Designing a minibinder for an ArsR family regulator

The target is an ArsR family transcriptional regulator from Bacillota, possibly just one domain of it. Its site is a largely hydrophobic surface formed by helices, with neighbouring loops and a strand. The binder has 64 residues in three helices. Every structure and binding effect described here comes from computation, not experiment.

Target sequence: MDIRELADVFKVLGDPTRLQILTLLNVRDCCVCELVPLFGISQPAVSKHLARLRTVRLVTETRRGQWVFYSINRERLKEVVAAIDPLPGLSGPLKELANRGPAPMCSAEPATGTPAAGTPTAVIKGEVR

Starting binder: MSSFEENFEKAFEEITKDVPDSKKERYGKAMGLIIGIIQTDNPEEAEKMMEIGEKIARKVIKRS

Here is the predicted structure of the unmutated complex.
């Protein structure tokens, strides 16, 4: 990813509402209707923010029946972080972990698949884990 | 934190060299947030990284 693409991504992120949308999607996937009451703005305005985030591929849209869910695109975020780390050590914690040995992930042997087994056990939207 | 801060400053300057000063702080916040999202599963820590990024950005802007 070149510096111009990177600048486009950060131009989209240079908005307080869009940053807050990302913090919420970092917690869990959301429908537009769940996001609207949190911001006190219209649904078209929220949808416009989501569309801008989608344009630079920071979020993805998934249809499940009649519901549309928005998810943070973690693979894209990894690409962006890697692009701003052309200098060694920008990701100091990650670099430090790599230097310590063959523990490439989190330090504690957290049961793999625990928090993000990729599949919350529930198909009920909303508050399942 | 000093080595993280130094690397952050270098990347921030490179990303924002063509950005008007009035908008550079927002880029610092954004950089902090995405680094936090990738480095931690704790949403509160990721949000604190936004504040850290904003503070580093202000420091760099003041120096230039």
């Amino acid at each position: 990813m070149d510096i111009r693409e990177l600048a486009d991504v950060f131009k989209v992120l240079g908005d307080p509402t869009r940053l807050q949308i990302l913090t919420l999607l970092n917690v869990r996937d959301c429908c537009v209707c769940e996001l609207v009451p949190l911001f006190g703005i219209s649904q078209p305005a929220v949808s416009k923010h989501l569309a801008r985030l989608r344009t630079v591929r920071l979020v993805t849209e998934t249809r499940r029946g009649q519901w549309v869910f928005y998810s943070i695109n973690r693979e894209r975020l990894k690409e962006v972080v890697a692009a701003i780390d052309p200098l060694p050590g920008l990701s100091g914690p990650l670099k430090e972990l790599a230097n310590r040995g063959p523990a490439p992930m989190c330090s504690a042997e957290p049961a793999t698949g625990t928090p993000a087994a990729g599949t919350p056990t529930a198909v009920i939207k909303g508050e399942v884990r | 934190m000093s080595s993280f801060e130094e690397n952050f400053e270098k990347a921030f300057e490179e990303i924002t060299k063509d950005v008007p000063d009035s908008k550079k702080e927002r880029y610092g916040k954004a950089m902090g947030l995405i680094i936090g999202i990738i480095q931690t599963d704790n949403p509160e820590e990721a949000e604190k990284m936004m504040e850290i990024g904003e503070k580093i950005a202000r420091k760099v802007i003041k120096r230039s």

The binder's second helix lies across target Phe10, Leu13, Leu22, Leu77 and Val81, with its other helices at the flanks. Each design edits the reference, the best binder so far, and is compared with it.

Problem: Binder Ile15 rests against target Leu6, Phe10 and Ile84. What happens with phenylalanine in its place?

Solution: The predicted effect is neutral. The ring keeps target Leu6 and Phe10 but loses Ile84, while binder Arg26 gains target Pro16. Either hydrophobic shape seems acceptable, and the reference stays.

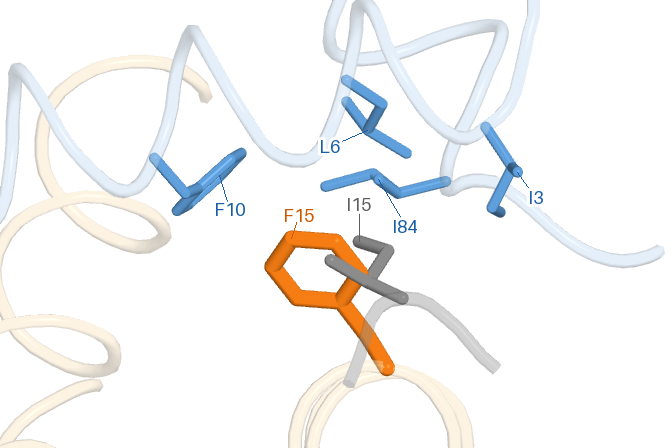
Phenylalanine in place of Ile15 near target Leu6, Phe10 and Ile84, with the old side chain gray, the new one orange and target residues blue. Only one of the repeated predictions is pictured each time, with dashes for its possible hydrogen bonds; the description keeps to bonds found in a majority of the models.

Problem: Binder Asn7 touches target Gly89 and Leu90, Gln39 grazes Ser91, Glu47 meets Thr23, and Met50 meets Leu19. What of leucine in place of Asn7, glycine in place of Gln39, glutamine in place of Glu47 and arginine in place of Met50?

Solution: A large predicted loss follows, with no reliable pose. Glycine may weaken the helix, and arginine may suit a leucine neighbour poorly, but neither edit is isolated.

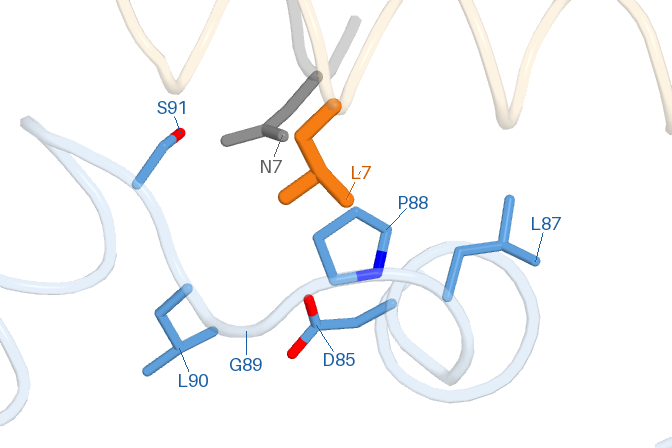
Leucine in place of Asn7, with target Leu87, Gly89 and Leu90.

Problem: What does lysine in place of binder Glu47, the neighbour of target Thr23, do alone?

Solution: The predicted effect is negative. The binder shifts, and lysine finds no lasting partner. Positive charge may be unwelcome here, though the contacts do not establish why.

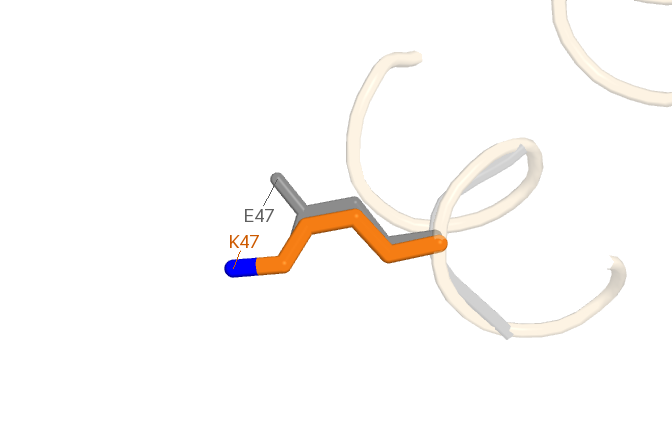
Lysine in place of Glu47, with the old binder overlaid on the new pose and no target residue close enough to draw.

Problem: Binder Ile38 sits against target Leu77, Lys78 and Val81. How does valine fare in its place?

Solution: This is a predicted gain, and the design becomes the reference. Valine keeps the same partners, the pose shifts, and binder Arg26 reaches target Pro16. Being one carbon smaller, valine may let the helix settle more comfortably.

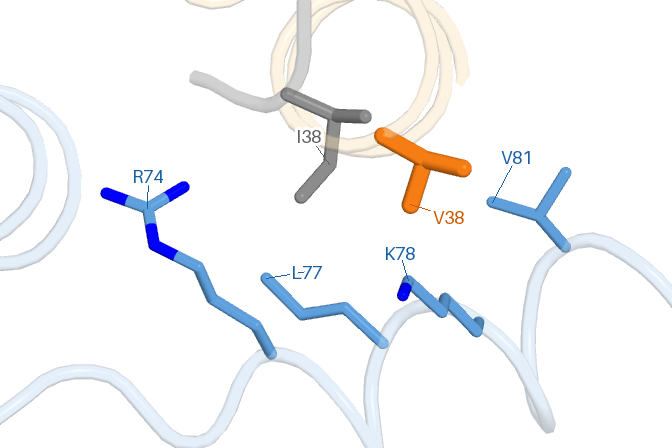
Valine in place of Ile38, with target Leu77, Lys78 and Val81.

Problem: Binder Phe4 touches target Leu90, Arg26 touches Pro16 and hydrogen-bonds to the Gly14 backbone, Ile37 meets Asn26, Ile72 and Leu77, and Glu45 has no lasting partner. What about tyrosine in place of Phe4, histidine in place of Arg26, and valine in place of both Ile37 and Glu45?

Solution: The predicted effect is strongly negative. Tyr4 loses contact, His26 bonds to the target's Leu13 backbone instead, Val37 keeps its partners, and Val45 stays unengaged. The pose shifts, trading contacts elsewhere, and no single edit can be blamed.

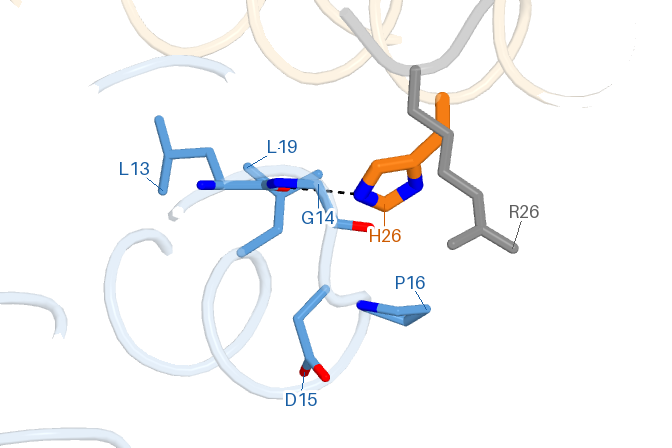
Histidine in place of Arg26, with target Leu13, Gly14, Pro16 and Leu19.

Problem: Binder Ile15 touches target Leu6, Phe10 and Ile84, Ile35 meets Val81 and Ile84, Asp41 grazes Gly101, and Glu47 meets Thr23. What follows from valine in place of both Ile15 and Ile35, glutamate in place of Asp41 and aspartate in place of Glu47?

Solution: The result is a predicted loss. Val15 trades target Ile84 for Ile3 and Ala7, while Val35, Glu41 and Asp47 only brush the target. Shorter side chains may loosen the packing around target Val81 and Ile84.

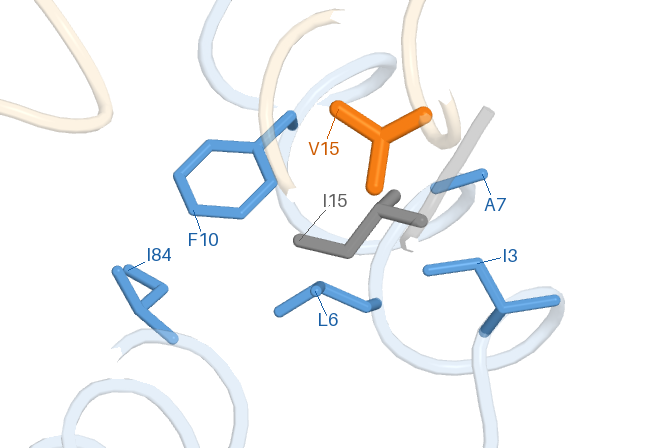
Valine in place of Ile15, with target Ile3, Leu6, Ala7, Phe10 and Ile84.

Problem: Binder Ser3, Ala11 and Lys29 skim target Gly89, Ile84 and Leu19 respectively, while Ile37 meets Asn26, Ile72 and Leu77. What of tyrosine in place of Ser3, methionine in place of Ala11, leucine in place of Lys29 and glutamate in place of Ile37?

Solution: The predicted loss is large, and no dependable pose emerges. Burying glutamate's charge against hydrophobic residues is a plausible cause, although the other edits may contribute.

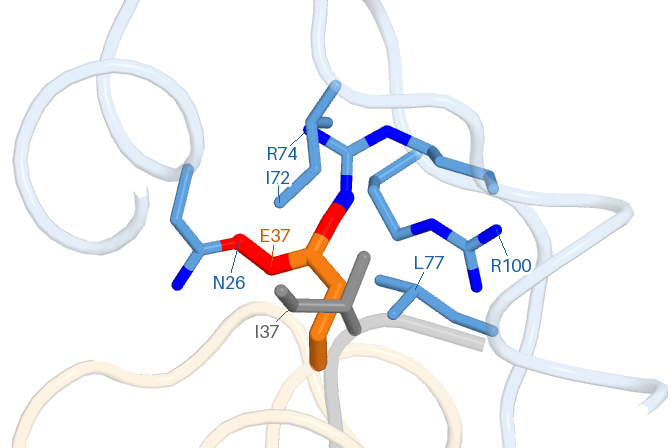
Glutamate in place of Ile37, with target Asn26, Ile72 and Leu77.

Problem: Binder Glu14 only brushes target Ile3. Does alanine in its place matter?

Solution: The prediction is essentially unchanged, so the reference stands. Alanine loses that contact, while the shifted binder picks up target Leu90, Pro93 and Leu94. The glutamate appears dispensable.

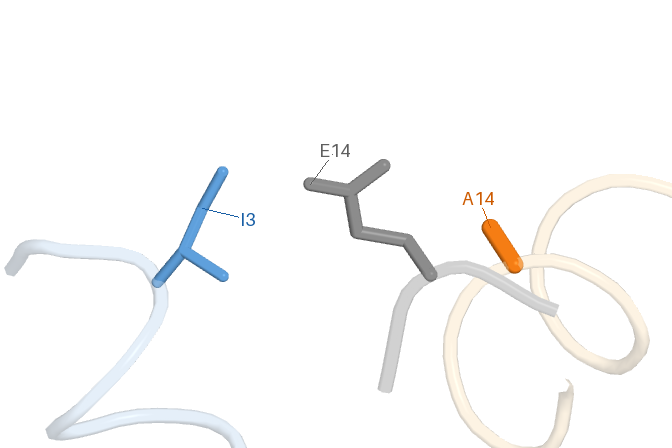
Alanine in place of Glu14, with target Ile3.

Problem: Binder Asn7 grazes target Asp85, Arg26 engages Gly14 and Pro16, Ala30 lies against Phe10, Leu13 and Leu19, and Pro43 meets Val27. What about phenylalanine in place of Asn7, methionine in place of Arg26, lysine in place of Ala30 and glutamate in place of Pro43?

Solution: The predicted effect is sharply negative, leaving no trustworthy pose. Lysine may not fit alanine's tight hydrophobic space, but this design cannot separate the edits.

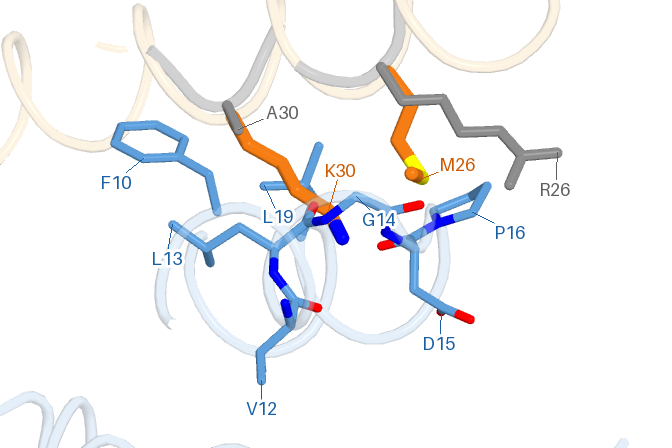
Lysine in place of Ala30 and methionine in place of Arg26, overlaid on the earlier pose with target Phe10, Leu13, Gly14, Pro16 and Leu19.

Problem: Binder Ile37 touches target Asn26, Ile72 and Leu77. How does methionine do in its place?

Solution: The predicted effect is neutral, and isoleucine stays. Methionine keeps those partners, while the shifted binder gains contact with target Leu19 and loses some with Val81. A flexible hydrophobic chain apparently serves about as well.

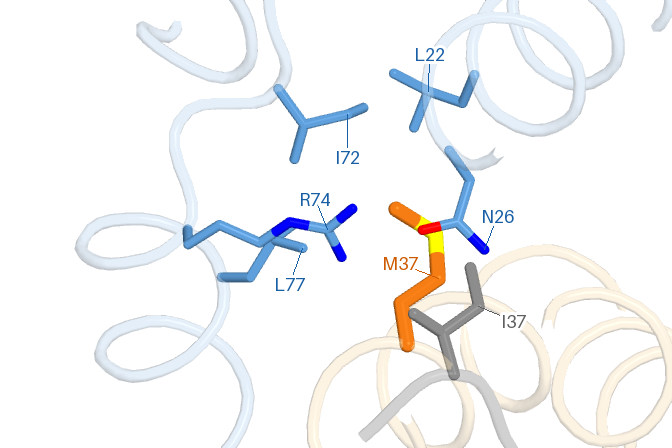
Methionine in place of Ile37, with target Asn26, Ile72 and Leu77.

Problem: Binder Ala11 just reaches target Ile84. What does lysine in its place do?

Solution: There is no clear predicted change, and the edit is dropped. Lysine lies against target Ile84 in a shifted pose, perhaps using its carbon chain while its charge stays in water.

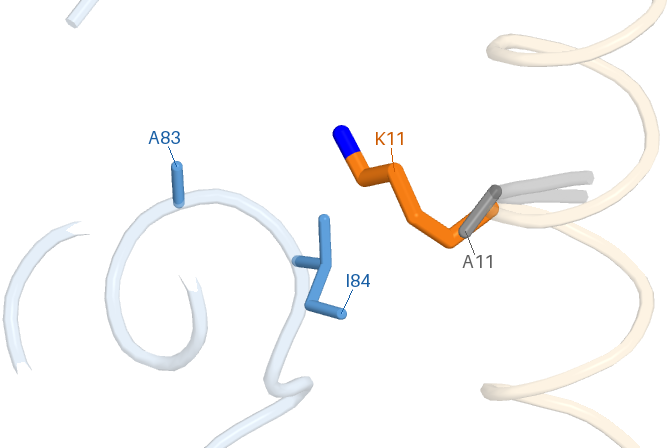
Lysine in place of Ala11, with target Ala83 and Ile84.

Problem: Binder Lys29 skims target Leu19. What if glutamate takes its place, reversing the charge?

Solution: The prediction holds level, as does the reference. Glutamate also skims target Leu19, and binder Arg26 loses its hydrogen bond to target Gly14. Neither the lysine's charge nor that bond seems essential.

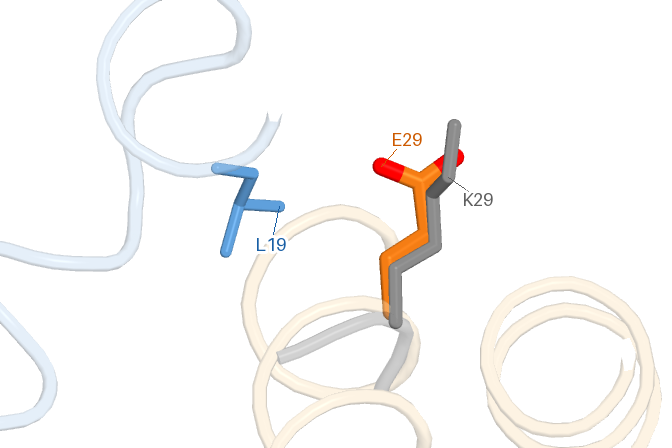
Glutamate in place of Lys29, with target Leu19.

Problem: Binder Ala30 nestles against target Phe10, Leu13 and Leu19. What happens with arginine in its place?

Solution: This single edit brings a large predicted loss and no reliable pose. A long, charged side chain probably cannot fit where the helix lies so close to hydrophobic residues, which would also fit the earlier lysine result.

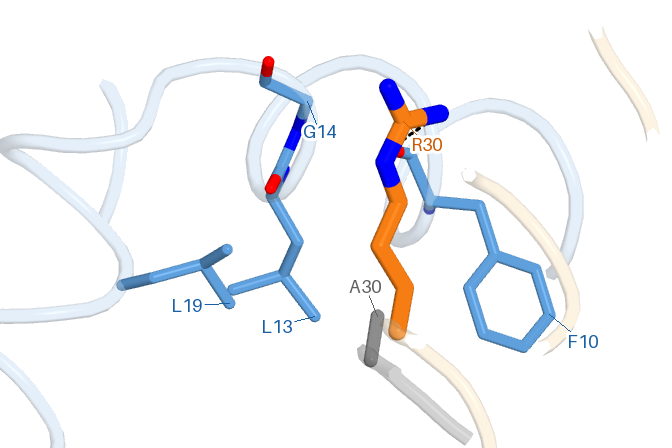
Arginine in place of Ala30, with target Phe10, Leu13, Gly14 and Leu19.

Problem: Binder Arg26 touches target Gly14 and Pro16 and hydrogen-bonds to the Gly14 backbone. How does tyrosine fare in its place?

Solution: The predicted effect is positive, making this the reference. Tyrosine gives up the bond but covers target Gly14, Pro16 and Leu19. The shifted binder also gains contact with target Leu22 and Pro93 and loses some with Val81. A broad ring may suit the flat glycine and proline surface. Histidine reached the same residues, but its companion edits obscure its effect.

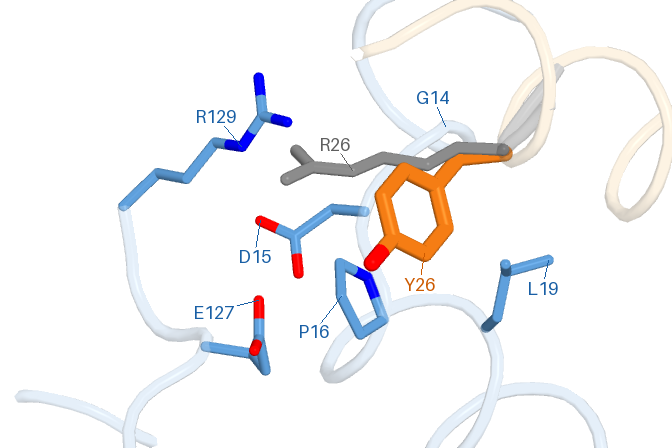
Tyrosine in place of Arg26, with the old binder overlaid on the new pose, near target Gly14, Pro16 and Leu19.

Problem: Binder Phe8 touches target Leu90, Ile34 meets Phe10, Leu13, Leu77 and Val80, Gln39 meets Ser91 and Leu94, and Lys48 has no lasting partner. What of arginine in place of Phe8, leucine in place of Ile34, methionine in place of Gln39 and tyrosine in place of Lys48?

Solution: A large predicted loss results. Arg8 forms a salt bridge with target Asp85 but leaves Leu90, Leu34 loses target Val80, and neither Met39 nor Tyr48 holds a contact. The lost packing may outweigh the new charge pair.

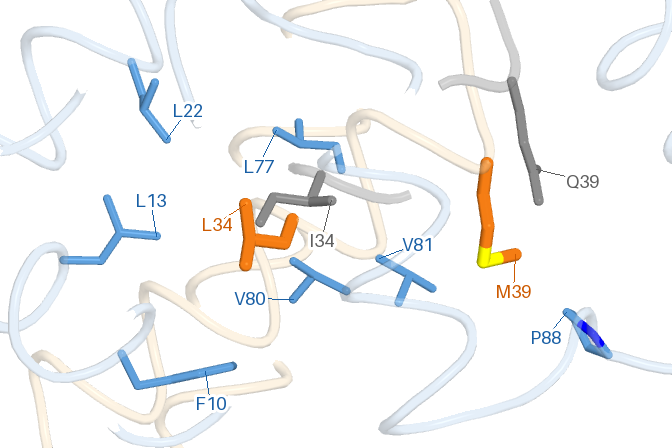
Leucine in place of Ile34 and methionine in place of Gln39, with target Phe10, Leu13, Leu77, Val80 and Pro88.

Problem: Binder Glu14 now touches target Ile3, Glu25 has no lasting partner, Lys29 meets Leu19, and Glu47 grazes Thr23. What about alanine in place of both Glu14 and Lys29, proline in place of Glu25 and valine in place of Glu47?

Solution: The outcome is a predicted gain, and all four edits enter the reference. Ala14 and Pro25 hold no contact, while Ala29 and Val47 only brush target Leu19 and Thr23. As the pose shifts, binder Ile34 and Ile35 regain target Val81, though Tyr26 loses Leu19 and Ile37 loses Leu22 and Ile72. These contacts do not readily explain the gain, and no edit can claim it alone.

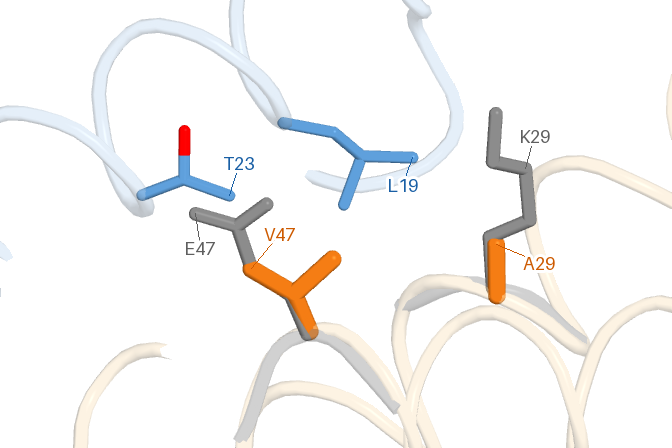
Valine in place of Glu47 and alanine in place of Lys29, with the old binder overlaid on the new pose, near target Leu19 and Thr23.

That design is the overall best, with a confidently modelled interface and a large predicted gain over the start. It carries Ala14, Pro25, Tyr26, Ala29, Val38 and Val47.

Final binder: MSSFEENFEKAFEAITKDVPDSKKPYYGAAMGLIIGIVQTDNPEEAVKMMEIGEKIARKVIKRS

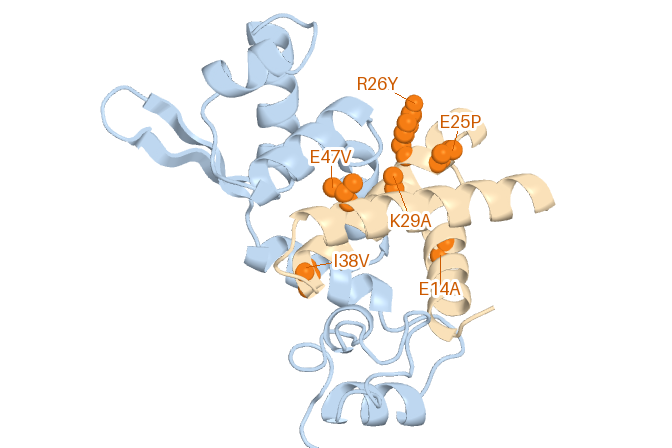
The final complex, with the target pale blue, the binder pale orange and side chains that differ from the start as orange spheres.

The predictions favor a binder whose second helix fits closely against the target's hydrophobic surface. Binder position 30 suits a tiny alanine against target Phe10 and Leu13, position 26 a tyrosine over Gly14 and Pro16, and position 38 a compact valine beside Leu77, Lys78 and Val81. Binder Tyr27, Met31, Leu33, Ile34 and Ile35 supply much of the remaining packing, and positions 15 and 37 accept more than one hydrophobic shape. Binder positions 11, 14 and 29 appear tolerant. The predictions argue against a long, charged side chain at binder position 30 and lysine at 47. Less certainly, since the evidence comes from combined edits, they discourage charge at 37 and trading hydrophobic packing for a salt bridge.